# Fitting a helical minibinder to a glycosyl transferase family protein

A methionine on a helix near the C terminus marked the centre of the binding site on this target, a glycosyl transferase family protein from Oceanospirillales. Its flexible, nonpolar side chain lay near a valine and several glutamates. The binder was a four-helix protein of 82 residues. Nothing was measured at the bench: all structures and effects on binding were computed.

Target sequence: MRPASPGCPNPRTACDRQYQTRSEIMTEEHPFTSYVRTLGRGKTSSRNLTQQEAHDAMRLIMQGDVHREQLGAFLMLLRVKEETAEELAGFCTGVQAAWTPLPERSVDIDWSCYAGKKRQLPWLVLVQLLLSELGYRQCIHGTRGHTPGRLYVQDVYAELGFPVLPSRTELDAWDPSDLAFLPLSVLAPRLEEIIQLRHILGLRSPVHSFCRLLNPFAAPTVLQAIFHPGYHVLHQGAAALLNYPVSLVIKGDSGEFERNPHADLTLYWARGSQTEETTLPRVFSERAERPETLDIRDLVQVWRGEARDRYGEAAVIHTLTLALMAHLTLAEPEARMQAEVAWQERNRSLL

Starting binder sequence: MTAEEILEELRENLENASPETRERLEALREEARRIRGQGDLSPEEKRERVQVVMWGQIIVATGSDYAIRKLEELLEKILARR

In the starting model, binder residues I6, L7, L10, W55, I58 and Y66 surrounded that methionine, M337, while L10, L14 and Q57 lay against target V341. Arginines on binder helix 2 reached target E345 and the stretch from E133 to Y136. Each variant was made from the best design so far, called the parent, and compared with it.

## 1. R36→N

Binder R36, on helix 2, lay against target L134, G135 and Y136, and hydrogen-bonded to Y136 and the backbone of L134. With R36→N, affinity for the target was predicted to stay about the same.

The binder adopted a different pose, in which N36 made no lasting contact. The shorter side chain may have lacked the reach, but the move made this hard to judge. The starting design remained the parent.

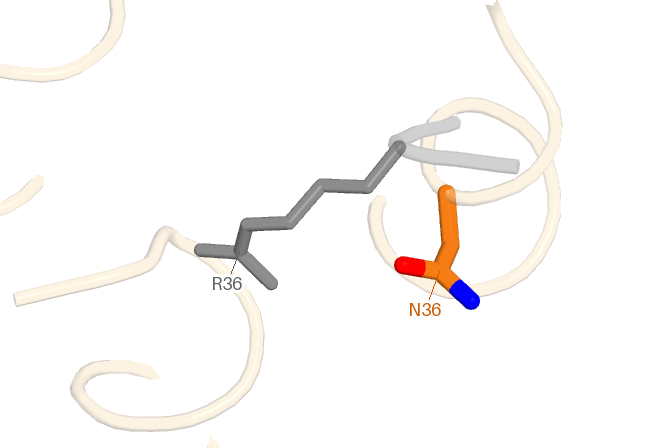
R36→N, with the old binder laid onto the new pose, the old side chain gray and the new one orange; target residues, blue in close-ups, were too distant to draw. Only one of the repeated predictions is pictured each time, with dashes for its possible hydrogen bonds; some don't hold up in repeat predictions, and the text doesn't count them.

## 2. I6→A + L14→I + Q51→E + W55→F

On binder helix 1, I6 touched target M337, and L14 touched V341 and Q344. On helix 3, Q51 hydrogen-bonded to the backbone of target L328, and W55 covered E334 and M337. The predicted effect of these changes on affinity was severely detrimental.

In a different pose, A6 and I14 had no stable partners, and F55 only grazed target L328 and L330. E51 touched L328 and hydrogen-bonded to Y136. Loss of nonpolar cover over M337 and V341 was a plausible cause, although no single change could be blamed. The parent was kept.

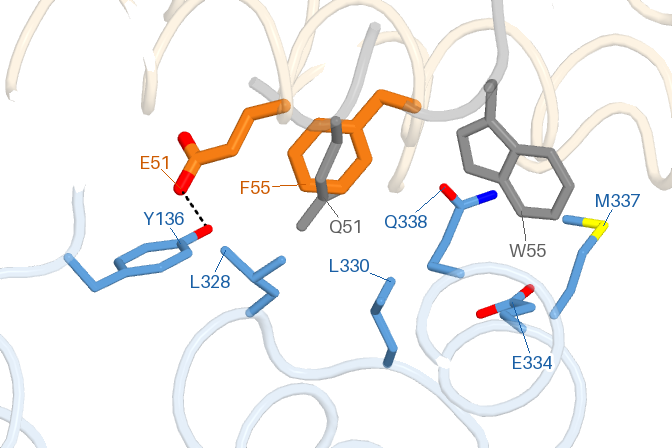
Q51→E and W55→F, with target Y136, L328, L330, E334, M337 and Q338.

## 3. Q51→K

This change put a longer, positive side chain in place of the binder amide that bonded to the backbone of target L328. Once it was made, the modelled interaction was preserved at about the parent's strength.

The binder again sat differently, with K51 against target A173. The tie therefore said little about how lysine suited the original site, and the change was not carried forward.

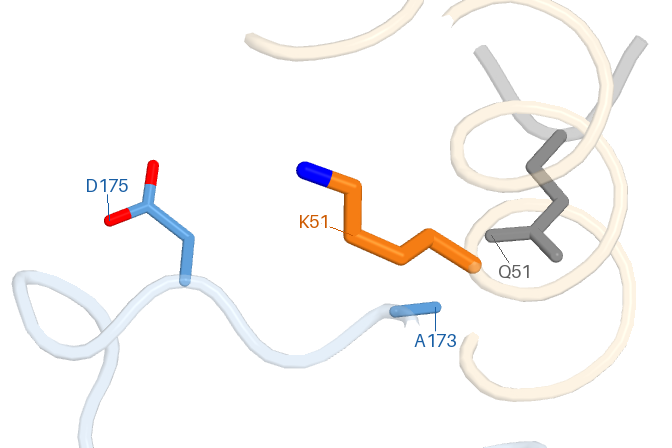
Q51→K, with the old binder laid onto the new pose, near target A173 and D175.

## 4. L14→Q

Binder L14 rested on target V341 and Q344, and glutamine offered similar size with a polar tip. Against the target, the L14→Q variant was predicted to perform far worse than the parent.

Q14 kept Q344 but lost V341, and the pose shifted. Binder R22 lost its salt bridge to target E345, L25 lost its packing there, and R29 traded a salt bridge with E133 for one with E345. New links from binder E15 to target R308, and from the L10 backbone to Q344, did not compensate. Leucine's nonpolar contact with V341 probably helped hold the binder in register, and L14 was retained.

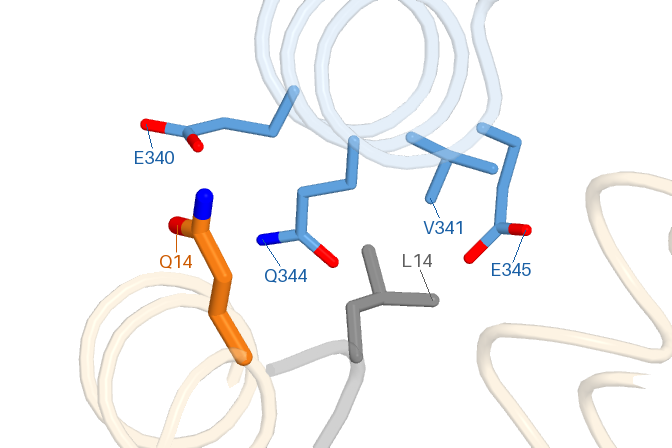
L14→Q, with target E340, V341, Q344 and E345.

## 5. L14→M + L25→A + R47→Y + K70→R

In the parent, L14 touched target V341 and Q344, L25 touched E345, and R47 touched L328. K70, on helix 4, formed a salt bridge with target E334. Given these changes, the model expected greatly diminished binding.

The variant could not be placed reliably on the target, so no contacts were available to explain the loss or apportion it among the changes. All were discarded.

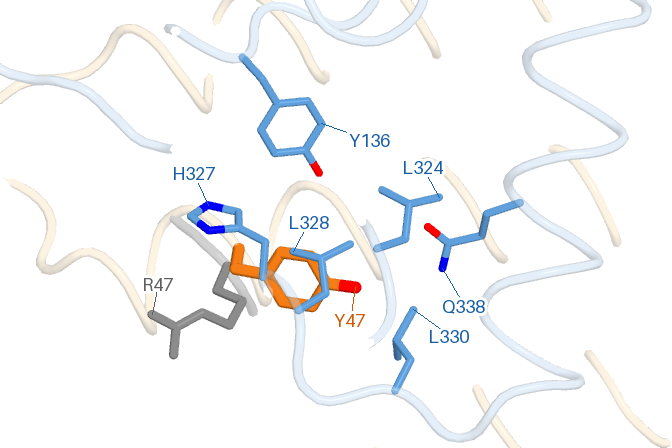
R47→Y, with the variant laid onto the parent's pose, among target Y136, L324, H327, L328, L330 and Q338.

## 6. A3→R + E4→F + R29→K + M54→N

Binder A3 touched target P333, E4 paired with R336 near the like-charged E332, and M54 lay against Q338. Binder R29 formed a salt bridge with E133, touched L134 and hydrogen-bonded to the backbone of E345. With all four replaced, affinity was predicted to decrease sharply.

No dependable pose emerged. Lysine keeps arginine's charge but offers fewer hydrogen bonds, and asparagine lacks methionine's nonpolar reach, yet these were only possible explanations. The parent stood.

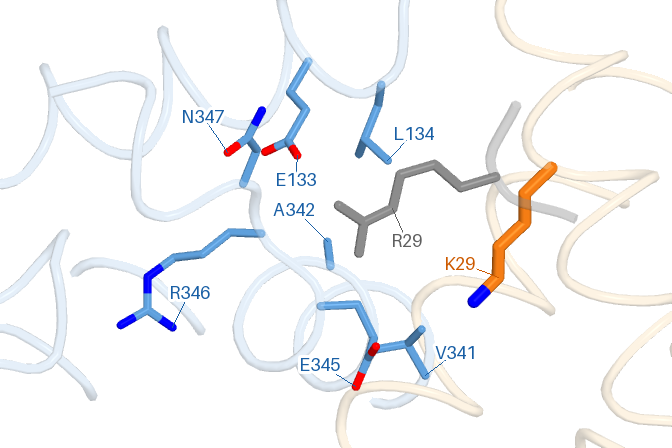
R29→K, with the variant laid onto the parent's pose, near target residues including E133, L134 and E345.

## 7. A3→W + L7→M + R11→K + Y66→M

Binder A3 touched target P333, L7 lay on R336 and M337, R11 formed a salt bridge with E340, and Y66 touched M337. The computed effect on affinity was strongly detrimental.

W3 spread over target P333, E334 and M337, and M7 added E340 to the leucine's contacts. However, K11 touched E340 without a salt bridge, and M66 had no lasting partner. Binder helix 2 also lost contacts with target L134 and G135. These losses may have outweighed the extra packing on helix 1, and the set was dropped.

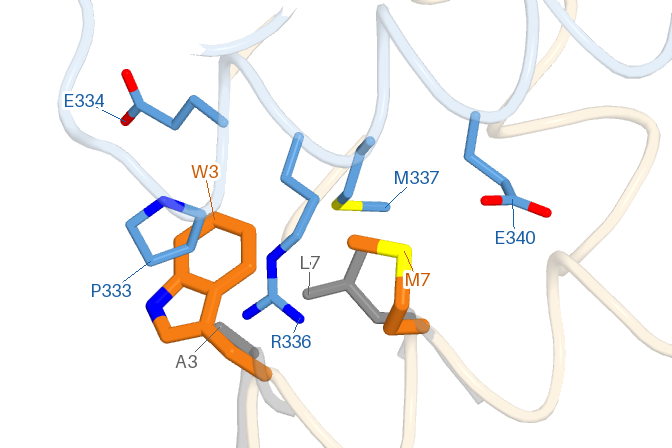
L7→M and A3→W, with target P333, E334, R336, M337 and E340.

## 8. A3→H + E4→R + R36→N + R47→A

Binder A3 touched target P333, and E4 paired with R336 close to E332. Binder R36 held the L134 to Y136 stretch, while R47 leaned on L328. Once these changes were made, the predicted interaction was strengthened.

H3 reached both P333 and M337. R4 made no stable contact, so the salt bridge and the like-charge encounter were both gone. N36 kept the hydrogen bond to the L134 backbone and still lay against G135 and Y136, A47 only brushed L328, and binder R33 gained packing on L134. Added cover on M337 or reduced bulk near L328 might have helped, but this variant could not separate them. It became the parent.

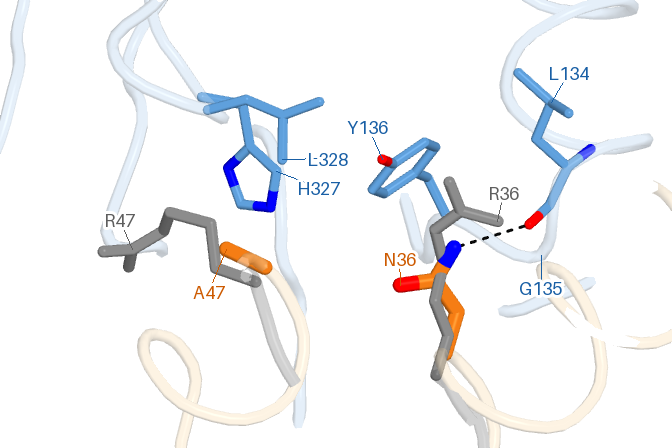
R36→N and R47→A, with target L134, G135, Y136, H327 and L328.

## 9. A47→R

Binder A47, on helix 3, scarcely reached target L328. This change restored the original arginine while leaving H3, R4 and N36 in place. Given the reversal, the model expected much weaker binding.

The variant had no reliable pose. The comparison showed that alanine was preferred in this background, perhaps because a long, charged side chain was hard to accommodate. Since the starting design had docked with R47, the penalty probably depended on the accompanying changes. A47 was kept.

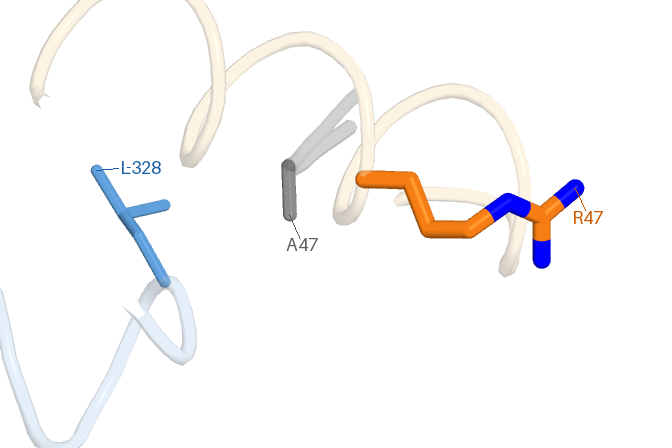
A47→R, with the variant laid onto the parent's pose, beside target L328.

## 10. Q51→K

In the current parent, Q51 lay against target L328 and L330. The Q51→K variant was predicted to perform far worse against the target than this parent did.

The binder took a different pose, with K51 touching target V341 and forming a salt bridge with E345. Lysine had now altered the pose in two backgrounds, which suggested a poor fit beside L328. The move had cost little in variant 3, but this parent may have had more to lose. Q51 stayed.

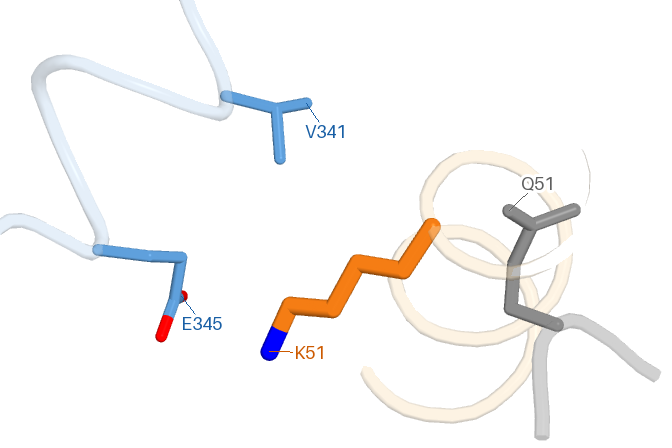
Q51→K, with the old binder laid onto the new pose, beside target V341 and E345.

## 11. L14→F + N36→H + Q51→Y + Y66→L

Binder L14 touched target V341, Q344 and E345, N36 bonded to the L134 backbone, and Q51 lay on L328 and L330. Binder Y66 touched M337 and hydrogen-bonded to E334. With these changes, affinity was expected to fall steeply.

The model found no trustworthy placement. The new rings may have crowded the interface, and leucine could not supply tyrosine's hydrogen bond, but neither cause was isolated. The parent was unchanged.

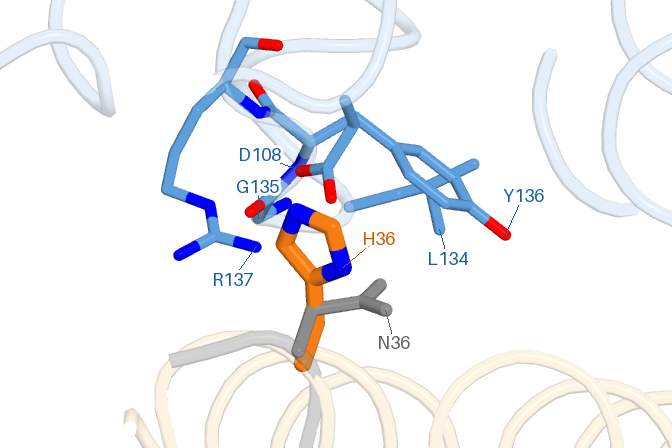
N36→H, with the variant laid onto the parent's pose, near target D108, L134, G135, Y136 and R137.

## 12. L79→R

Binder L79, near the end of helix 4, had no persistent contact with the target. The predicted effect of L79→R on affinity was beneficial.

R79 had no such contact either, so the interface did not explain the gain. An effect on the binder's own helix or overall charge was conceivable. This variant became the parent.

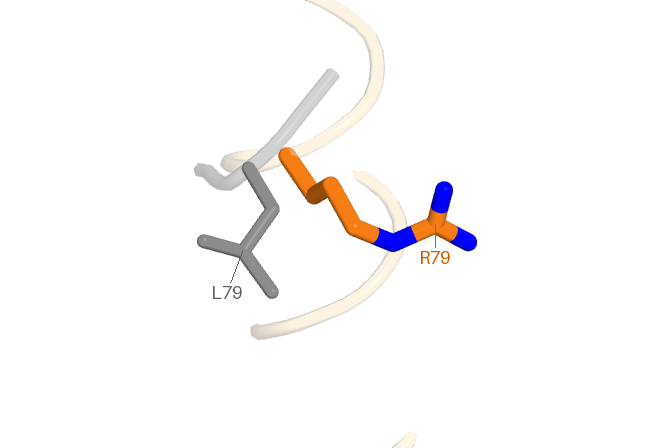
L79→R, with no target residue close enough to be drawn.

## 13. L10→A

Binder L10, on helix 1, spanned target M337 and V341. Once it was shortened to alanine, the modelled interaction was badly undermined.

A10 held neither residue, and new packing of binder R33 on target E133 and Q51 on L330 did not make up the loss. A methyl group was probably too small to cover this nonpolar patch. L10 was retained.

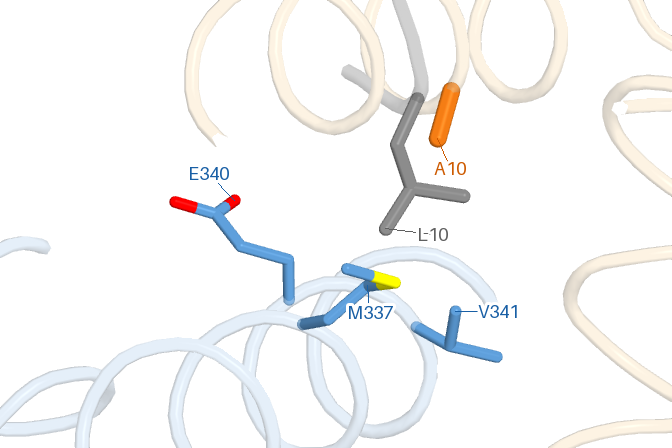
L10→A, with target M337, E340 and V341.

## 14. A47→R

Binder A47, still just grazing target L328, was changed to arginine in the parent carrying R79. This variant was predicted to bind far worse than the parent.

R47 found no stable partner on the target. The result agreed with variant 9, although the contacts again left the cause open, and alanine was kept.

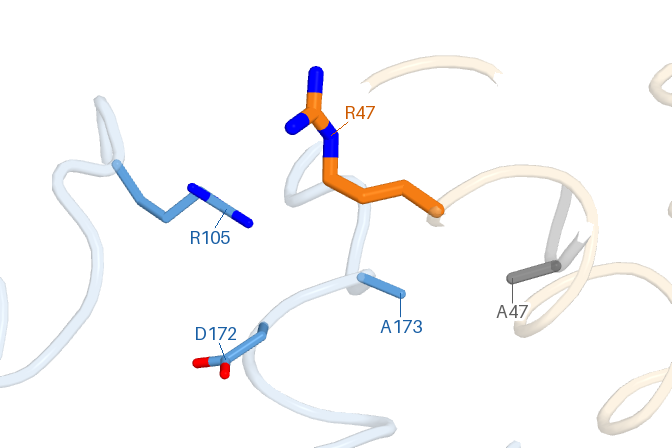
A47→R, with the old binder laid onto the new pose, near target R105, D172 and A173.

## What the target wanted

The best design was variant 12, carrying A3→H + E4→R + R36→N + R47→A + L79→R. It was predicted to bind far better than the starting design, and its interface was modelled with confidence.

Final binder sequence: MTHREILEELRENLENASPETRERLEALREEARRINGQGDLSPEEKAERVQVVMWGQIIVATGSDYAIRKLEELLEKIRARR

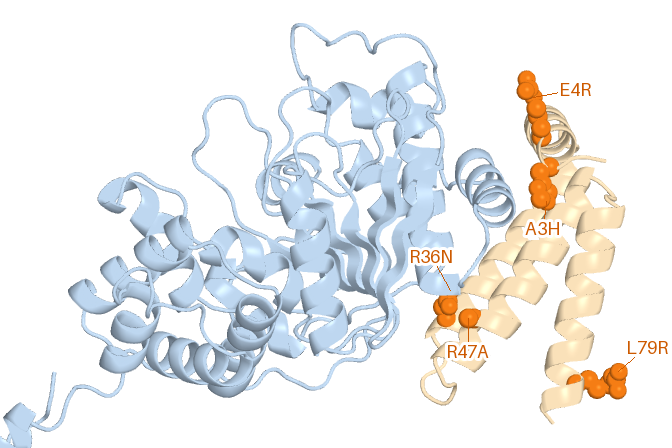
The final complex, with the target pale blue, the binder pale orange and side chains that differ from the start as orange spheres.

The predictions favored nonpolar cover over target M337 and V341. Single changes supported leucine at binder positions 10 and 14, over alanine and glutamine respectively. H3, I6, L7, W55, I58 and Y66 completed the enclosure of M337, although none was tested alone.

Around this core, the favored design met target glutamates with positive side chains, pairing R22 with E345, R29 with E133 and K70 with E334. Binder R33, N36 and Q51 supplied hydrogen bonds to the target backbone. The predictions also preferred a small alanine at position 47 and, away from the interface, arginine at 79. In this setting they argued against shrinking L10, making position 14 polar, or placing long, positive side chains at positions 47 and 51 beside target L328.